The binder, an antibody Fv, covers a patch of helices and loops on a DUF3175 domain-containing protein from Pseudomonadota. This surface is partly hydrophobic, with charged and polar side chains around it.

Target sequence: MFSKDDPKEIARSLKRSAEQSKRRKGTPLQSAMSMLTFYVNRAGDNLSASRRKTLEQAKDELRALFDQG

Starting Fv: VH: QVQLVQSGAEVKKPGASVKVSCKASGYTFTSYGMHWVRQAPGQGLEWMGETALDEFDDTYNEKFKGKATMTRDTSTSTAYMELSSLRSEDTAVYYCTIIKGLPAALEYWGQGTLVTVSS VL: DIVMTQTPLSLSVTPGQPASISCRSSQSLPEFFGDDFLEWYLQKPGQSPKLLIYKASNRFSGVPDRFSGSGSGTGFTLKISRVEAEDVGVYYCFQADPFSSTFGGGTKLEIK

In silico complex, binder last:
């Protein structure tokens, strides 16, 4: 999921996972954001500048996906 | 070298509050969340929660929502956990711990802080 | 919420003999990260817990190769191929996911 280069693919995977999960944190968007937070909190300084930018873009793509839906 | 150094033991009466500190060094404090774990005497480990980076929400174990409040001071690289309305069953050792890097596991632990609640 | 059940609650092992500790989750661990975030910790008497295994089967740096982890889904196992006196303590499995994290109840290992 988080090793992908395309932030849209990361966001689609997060959305799919959040919508399919029986475990939830508020709305599906909040659940997807929790999944991203889980990863970012663990990776920390091990993220390259490029990877960090990709994950920030995935946040925006994720919000856009849920807005469309 | 990563170190997590916790504040000293506390003795409190029921109904009081306590604030345990965890001073971090040897890594970029703002890049990782801080986890809190407790262990009542003779009992197992219980995960209490995890602080998040500023733009994300903290995660609490439901059991401790309303009991525990996790905060941090980035200027001193110190995490805090406050317990309110203490009861005797809150007597435990409280650990701070972090997940750093891609073991994705609780790699570094503080020495623990004993909080004793007795009348 | 996920419940992690460890068995046995305690075991007593002759040095040099194998030991096996089981951890079962009440539901499949999250597959949406591609890995099982299932960890094994050893807490020796009077010490903070120490990481042994992460992502179900990976030994942490400095952990002897007599420790191995396996399993997926709902069932996970920690094996010690030849128990040594230094292995005494309480073993915990730990499940992590984005919504909450859970320790198993612990398994006490003793030398007989």
């Amino acid at each position: 999921m988080f090793s992908k280069d395309d932030p849209k693919e990361i966001a689609r995977s997060l959305k799919r996972s959040a919508e399919q999960s029986k475990r939830r944190k508020g709305t599906p968007l909040q659940s997807a954001m929790s999944m991203l937070t889980f990863y970012v909190n663990r990776a920390g300084d091990n993220l390259s500048a490029s990877r960090r930018k990709t994950l920030e873009q995935a946040k925006d793509e994720l919000r856009a996906l849920f807005d469309q839906g | 070298q990563v170190q997590l150094v916790q504040s000293g033991a506390e003795v409190k009466k029921p109904g009081a509050s306590v604030k345990v500190s965890c001073k971090a060094s040897g890594y970029t404090f703002t890049s990782y969340g801080m986890h809190w774990v407790r262990q009542a005497p003779g009992q197992g480990l219980e995960w209490m929660g995890e602080t998040a980076l500023d733009e994300f929400d903290d995660t609490y174990n439901e059991k401790f929502k309303g009991k525990a409040t996790m905060t941090r001071d980035t200027s001193t690289s110190t995490a805090y956990m406050e317990l309110s309305s203490l009861r005797s069953e809150d007597t435990a050792v409280y650990y701070c711990t972090i997940i750093k890097g891609l073991p994705a596991a609780l790699e570094y632990w503080g020495q623990g802080t004993l909080v004793t609640v007795s009348s | 919420d996920i419940v992690m059940t460890q068995t046995p609650l305690s075991l007593s092992v002759t040095p040099g003999q194998p030991a096996s500790i089981s951890c079962r989750s009440s539901q499949s661990l999250p597959e949406f990260f591609g890995d099982d975030f299932l960890e094994w910790y050893l807490q020796k008497p009077g010490q903070s817990p120490k990481l042994l295994i992460y992502k179900a089967s990976n030994r942490f740096s400095g952990v002897p190769d007599r420790f191995s982890g396996s399993g997926s889904g709902t069932g996970f196992t920690l094996k010690i191929s030849r128990v040594e006196a230094e292995d005494v303590g309480v073993y915990y499995c730990f499940q992590a996911d984005p919504f909450s994290s859970t320790f198993g109840g612990g398994t006490k290992l003793e030398i007989k």

Binder residues carry the prefix H: for the heavy chain or L: for the light chain, and target residues have none. Numbering is sequential along each chain rather than following an antibody scheme. All structures and binding effects here are computed, not measured.

At the start, the light chain covers helical Met35 and Phe38 and the loop from Arg23 to Lys25. The heavy chain meets Asn41, Arg42, the loop at Gly44 and Asp45, and Lys59. Each trial is compared with the reference, the best design so far.

## Trial 1: H:Thr28

With aspartate in place of H:Thr28 in CDR-H1, predicted affinity is about the same. Threonine hydrogen-bonds to Asp45, whereas aspartate sets a negative charge beside that acidic residue. The expected penalty does not show, perhaps because H:Tyr32 gains contact with Asp45. The starting design remains the reference.

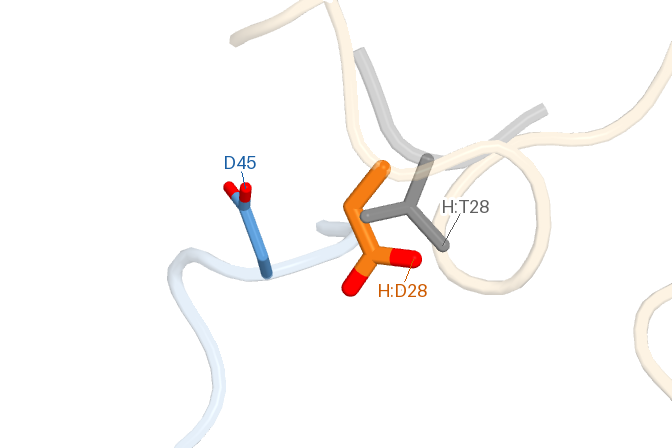
Aspartate in place of H:Thr28 near Asp45, with the old side chain gray, the new one orange and target residues blue. In every panel, a dashed line is a polar contact in that particular model; the text counts only contacts that most of the models share.

## Trial 2: H:Ala104

Glycine in place of H:Ala104 in CDR-H3 gives higher predicted affinity. Alanine only grazes Arg42, while glycine hydrogen-bonds to it through the backbone. Removing the methyl group probably lets the loop bend or approach more closely. Elsewhere, L:Leu29 reaches Phe38, and L:Phe32 reaches Met1 and Phe2. This design becomes the reference.

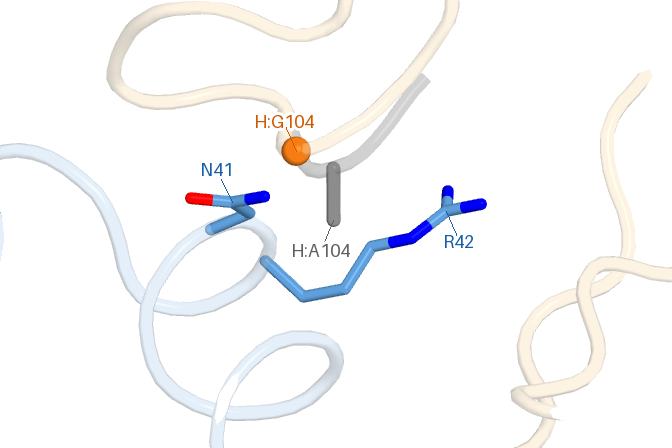
Glycine in place of H:Ala104, with Asn41 and Arg42.

## Trial 3: H:Gly104

Predicted affinity is lower with threonine in place of H:Gly104. Threonine rests against Arg42, but the backbone hydrogen bond disappears, as does the salt bridge from H:Asp54 to Lys59. As with alanine, a side chain here seems to obstruct a more useful backbone interaction. Glycine stays.

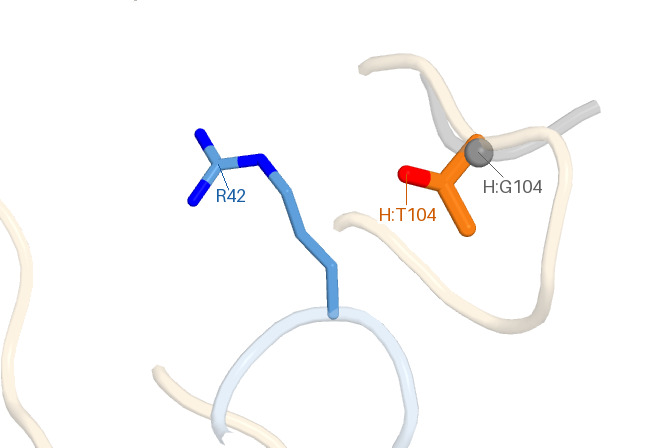
Threonine in place of H:Gly104, with Arg42.

## Trial 4: L:Ser28 and L:Phe99

Asparagine in place of L:Ser28 and tryptophan in place of L:Phe99 together lower predicted affinity. In CDR-L1, asparagine adds only a faint touch on Arg23. In CDR-L3, tryptophan keeps phenylalanine's contacts with Arg23, Arg24, Ser31 and Met35 but loses Lys25. The larger ring may fit less well, although the two effects cannot be separated. Neither edit is kept.

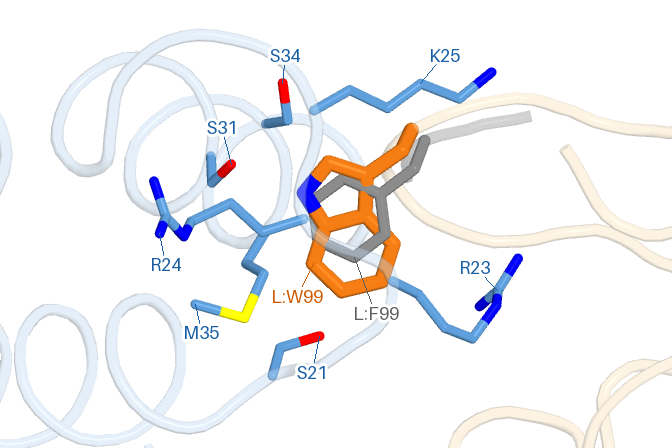
Tryptophan in place of L:Phe99, with target residues including Arg23, Lys25 and Met35.

## Trial 5: H:Asp54

Tyrosine in place of H:Asp54 in CDR-H2 leaves predicted affinity lower. The salt bridge to Lys59 gives way to ring contacts with Val40 and Arg52, while L:Leu29 and L:Phe32 lose the contacts gained in trial 2. The added packing apparently fails to offset these combined losses, and aspartate stays.

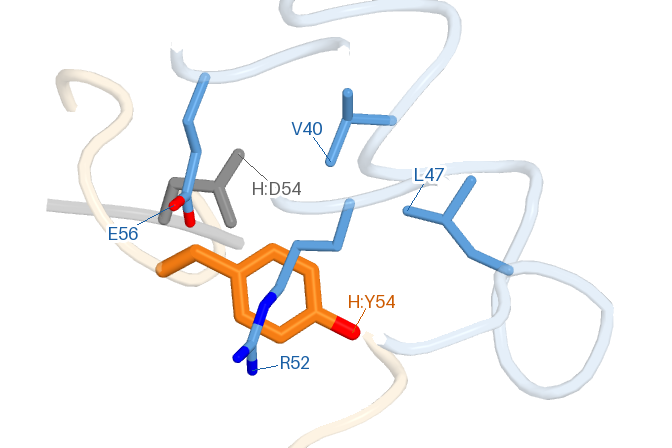
Tyrosine in place of H:Asp54, with Val40, Leu47, Arg52 and Glu56.

## Trial 6: H:Ile99 and L:Lys55

This trial puts leucine in place of H:Ile99 and alanine in place of L:Lys55, and predicted affinity is lower. Isoleucine in CDR-H3 lies against Arg42, which leucine hardly reaches. Position L:55 in CDR-L2 has no consistent target contact in either form, but could act indirectly. Either edit may be responsible, and both are dropped.

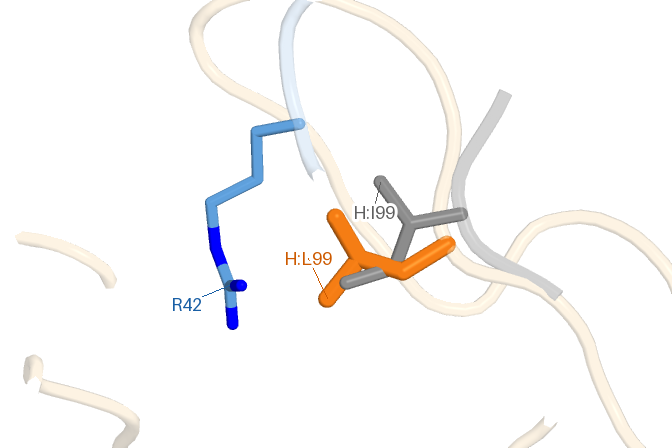
Leucine in place of H:Ile99, with Arg42.

## Trial 7: H:Ile99 and L:Leu29

Leucine in place of H:Ile99, now with serine in place of L:Leu29, leaves predicted affinity essentially unchanged. This time the new leucine contacts both Asn41 and Arg42, while the small, polar serine in CDR-L1 gives up Phe38. A gain may balance a loss, or both edits may be mild. The reference stands.

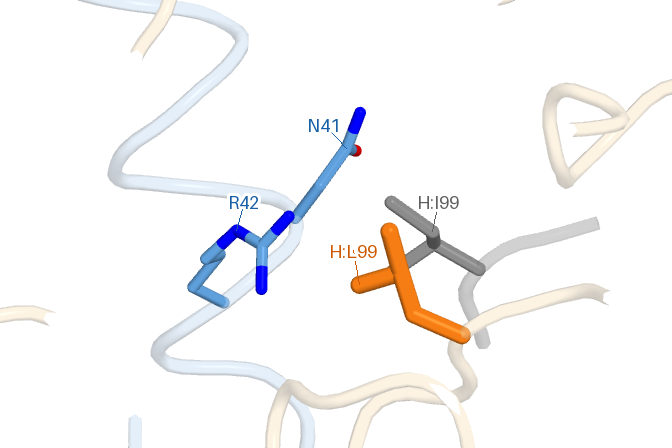
Leucine in place of H:Ile99, with Asn41 and Arg42.

## Trial 8: L:Lys55 and L:Ala96

Lower predicted affinity follows from tryptophan in place of L:Lys55 with asparagine in place of L:Ala96. Tryptophan, like lysine, finds no lasting target contact. Asparagine in CDR-L3 still meets Phe38, though a polar amide may suit that ring less than a methyl group does. Both trials that replace L:Lys55 fare worse, but neither isolates it. The pair is discarded.

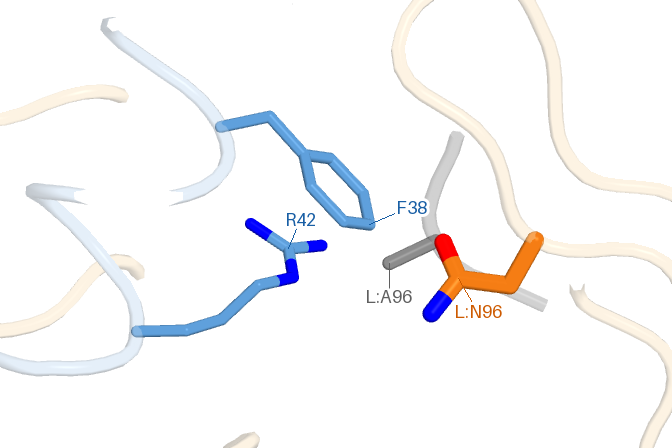
Asparagine in place of L:Ala96, with Phe38 and Arg42.

## Trial 9: H:Thr59

Serine in place of H:Thr59 in CDR-H2 makes little difference to predicted affinity. Neither small hydroxyl side chain engages the target consistently. The salt bridge from H:Asp54 to Lys59 disappears, suggesting that it is dispensable on its own. The edit is not kept.

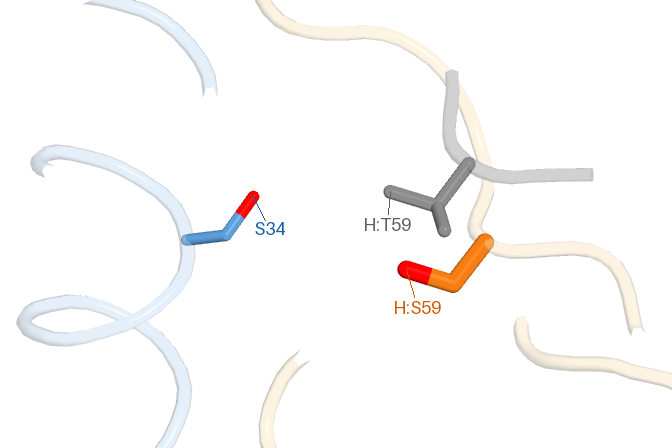
Serine in place of H:Thr59, with Ser34.

## Trial 10: L:Pro98

With leucine in place of L:Pro98 in CDR-L3, predicted affinity is lower. Proline sits against Ser34, Met35 and Phe38 on the helix. The leucine variant's placement on the target is too uncertain for its contacts to explain the result. Proline stays in the reference.

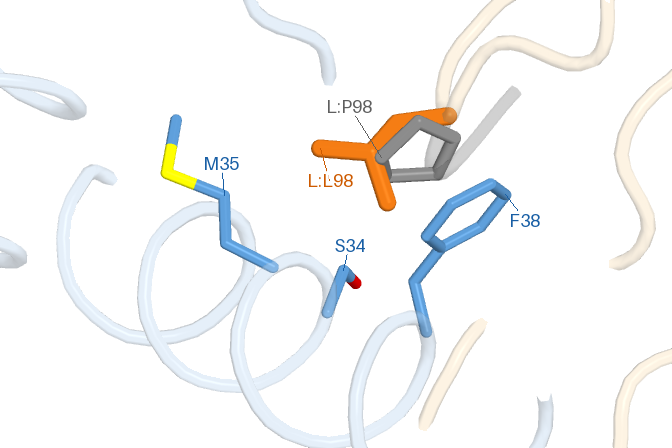
Leucine in place of L:Pro98, with Ser34, Met35 and Phe38.

## Trial 11: L:Phe33 and L:Phe99

Proline in place of L:Phe33, combined with leucine in place of L:Phe99, lowers predicted affinity. The CDR-L1 phenylalanine covers Phe2, Met35, Phe38 and Tyr39, whereas proline just brushes Phe38. Leucine holds Arg23 and Arg24 but loses Lys25, Ser31 and Met35, and the binder moves on the target. Removing both rings probably leaves too little hydrophobic surface covered. Both phenylalanines stay.

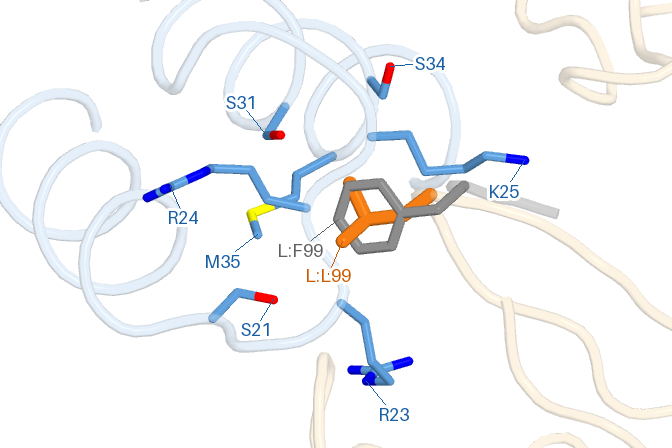
Leucine in place of L:Phe99, with target residues including Arg23, Arg24 and Met35.

## Trial 12: H:Glu55 and L:Pro98

Predicted affinity is higher with glycine in place of H:Glu55 and histidine in place of L:Pro98. Glutamate in CDR-H2 has no regular partner, whereas glycine makes a backbone hydrogen bond to Lys59 and removes a negative charge from the vicinity of Glu56. Histidine retains proline's contacts with Ser34, Met35 and Phe38, so proline itself is not required. The binder also settles differently, bringing H:His35 against Arg42 and H:Tyr32 against Gly44 and Asp45. Neither edit can be credited alone, and both enter the reference.

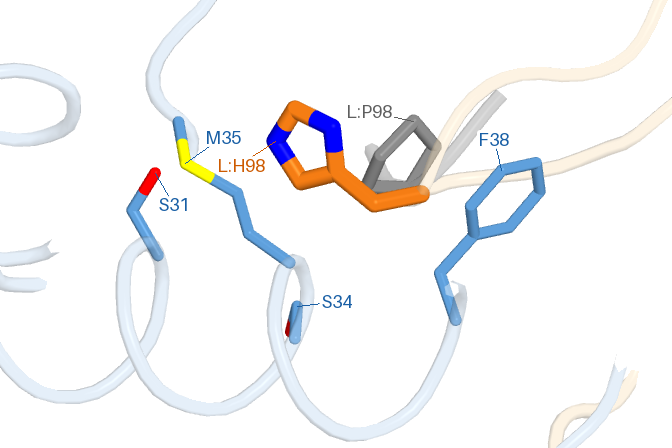
Histidine in place of L:Pro98, with Ser31, Ser34, Met35 and Phe38.

## Trial 13: H:Ile99 and H:Pro103

Glutamate in place of H:Ile99 and alanine in place of H:Pro103 give far lower predicted affinity. Glutamate forms a salt bridge with Arg42, but alanine loses proline's contacts with Ala43 and Asn46. Hydrogen bonds from H:Tyr32 and H:Lys100 to Asp45 also vanish. A new charge pair may not repay the cost of burying a carboxylate or loosening CDR-H3. The reference is unchanged.

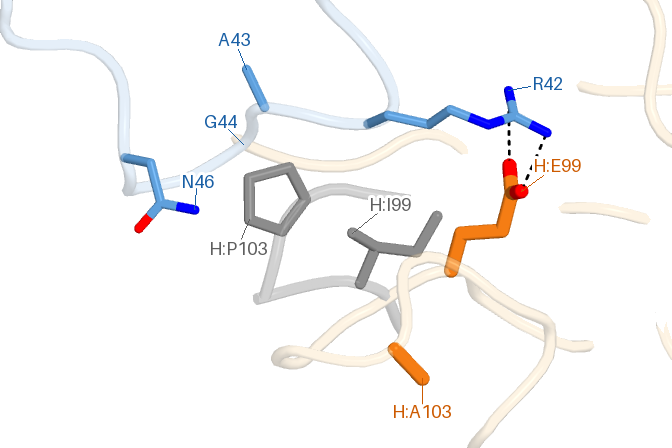
Glutamate in place of H:Ile99 and alanine in place of H:Pro103, with Arg42, Ala43, Gly44 and Asn46.

## Trial 14: H:Phe56 and H:Ile99

With isoleucine in place of H:Phe56 and proline in place of H:Ile99, predicted affinity is much lower. The CDR-H2 phenylalanine spans Leu36, Thr37, Val40, Glu56 and Lys59, and the shorter, branched isoleucine keeps none of these. Proline still meets Arg42, but H:Leu53 loses its hold on Asn41 and Arg52. The missing ring is a plausible cause, though proline may also distort its loop. Neither edit is carried forward.

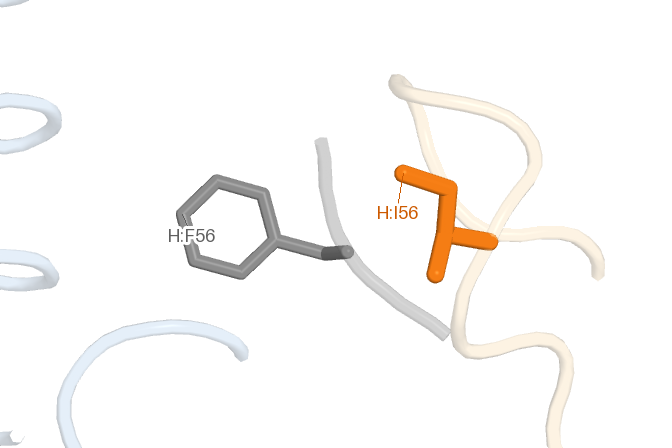
Isoleucine in place of H:Phe56, with no target residue close enough to draw.

## Trial 15: L:Phe37 and L:Ser100

Predicted affinity holds about level with tyrosine in place of L:Phe37 and glutamine in place of L:Ser100. Tyrosine in CDR-L1 loses phenylalanine's contact with Phe38, while position L:100 in CDR-L3 has no stable partner before or after. That contact seems minor, perhaps because other side chains also cover Phe38. The reference stays.

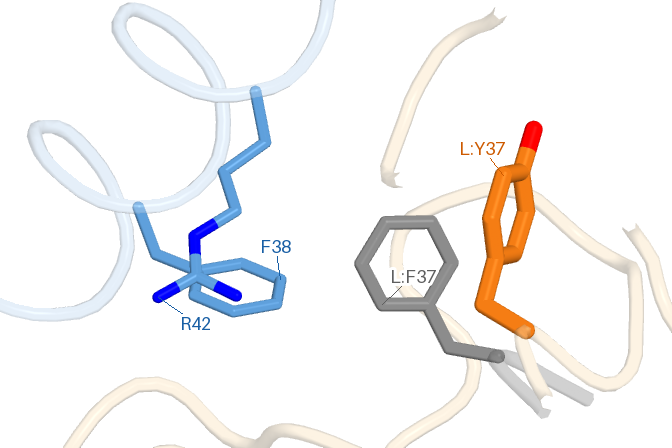
Tyrosine in place of L:Phe37, with Phe38 and Arg42.

## Trial 16: H:Phe56 and H:Leu102

Isoleucine in place of H:Phe56, paired with tyrosine in place of H:Leu102, results in far lower predicted affinity. Isoleucine again loses all of the ring's contacts. Tyrosine in CDR-H3 only skims Asn46, where leucine had no firm contact. The binder repositions, and H:Gly55 loses its bond to Lys59. Two large drops sharing one edit implicate H:Phe56, though neither tests it alone. Both edits are dropped.

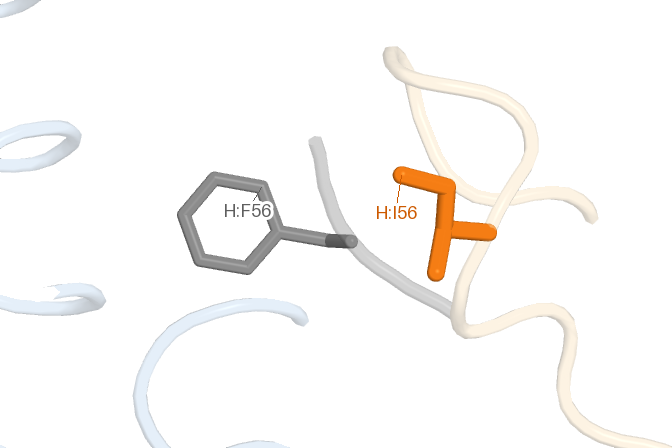
Isoleucine in place of H:Phe56, with no target residue within drawing range.

## Trial 17: H:Gly33 and L:Phe32

Serine in place of H:Gly33 and isoleucine in place of L:Phe32 bring higher predicted affinity. Serine in CDR-H1 contacts Asn41, which glycine does not, and H:Glu50 gains packing against the same residue. In CDR-L1, phenylalanine touches only Phe38 in the reference, while isoleucine nestles among Phe2, Met35, Phe38 and Tyr39. Its compact shape may fit this hydrophobic cluster better, but either edit could drive the gain. Both join the reference.

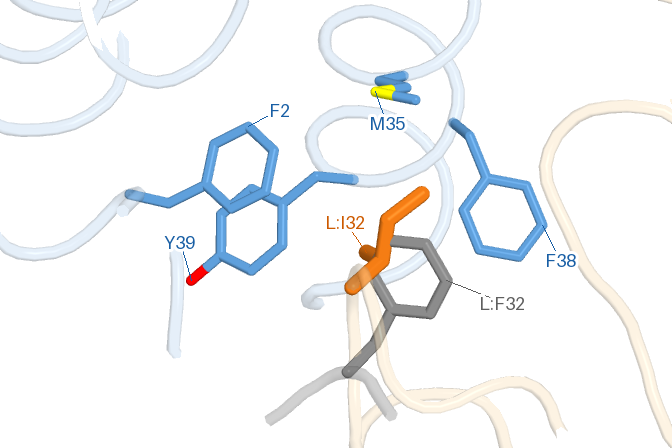
Isoleucine in place of L:Phe32, with Phe2, Met35, Phe38 and Tyr39.

## Trial 18: H:Gly104 and L:Phe99

Predicted affinity is far lower with glutamate in place of H:Gly104 and aspartate in place of L:Phe99. Glutamate forfeits the backbone hydrogen bond to Arg42 and gains no salt bridge. Aspartate makes only glancing contact with Arg23 and Ser34, where phenylalanine lay along Arg23, Arg24 and Lys25. Although both acids are introduced near basic residues, fit appears to matter more than charge. Neither is kept.

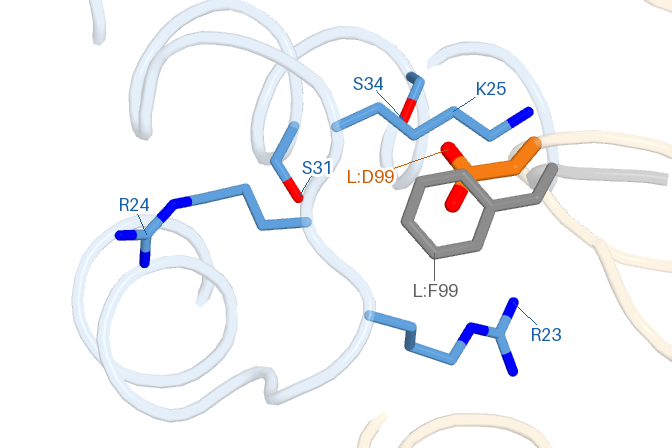
Aspartate in place of L:Phe99, with Arg23, Arg24, Lys25, Ser31 and Ser34.

## The resulting design

The best design overall comes from trial 17 and carries H:Ser33, H:Gly55, H:Gly104, L:Ile32 and L:His98. Its predicted affinity is far higher than that of the starting design, and its modelled interface is moderately confident.

Final Fv: VH: QVQLVQSGAEVKKPGASVKVSCKASGYTFTSYSMHWVRQAPGQGLEWMGETALDGFDDTYNEKFKGKATMTRDTSTSTAYMELSSLRSEDTAVYYCTIIKGLPGALEYWGQGTLVTVSS VL: DIVMTQTPLSLSVTPGQPASISCRSSQSLPEIFGDDFLEWYLQKPGQSPKLLIYKASNRFSGVPDRFSGSGSGTGFTLKISRVEAEDVGVYYCFQADHFSSTFGGGTKLEIK

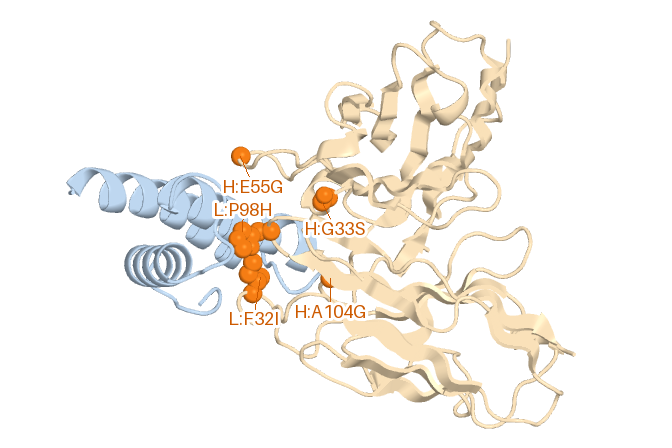
The whole final complex, with the target pale blue, the binder pale orange and side chains that differ from the start as orange spheres.

## What this target wants

The predictions favor hydrophobic cover over Met35, Phe38 and Tyr39, shared by isoleucine at L:32 and phenylalanine at L:33, with histidine or proline alongside at L:98. They also favor phenylalanine at H:56, across the helical surface from Leu36 to Lys59, and at L:99, along the basic loop from Arg23 to Lys25.

Around Asn41 and Arg42, the preferred set is a small serine at H:33, an aliphatic side chain at H:99 and proline at H:103. Glycine suits H:104, and apparently H:55, where the backbone bonds to Arg42 and Lys59 respectively. Salt bridges from H:Glu50 to Arg42, H:Lys100 to Asp45 and L:Asp97 to Arg23 complete the modelled interface, though they are untested. Apart from H:104, these preferences rest largely on paired edits.

The predictions argue against side chains at H:104, tyrosine at H:54, leucine at L:98, and replacing the well-seated rings at H:56, L:33 and L:99. Above all, they discourage trading close packing or a backbone hydrogen bond for an acidic side chain simply because an arginine is nearby.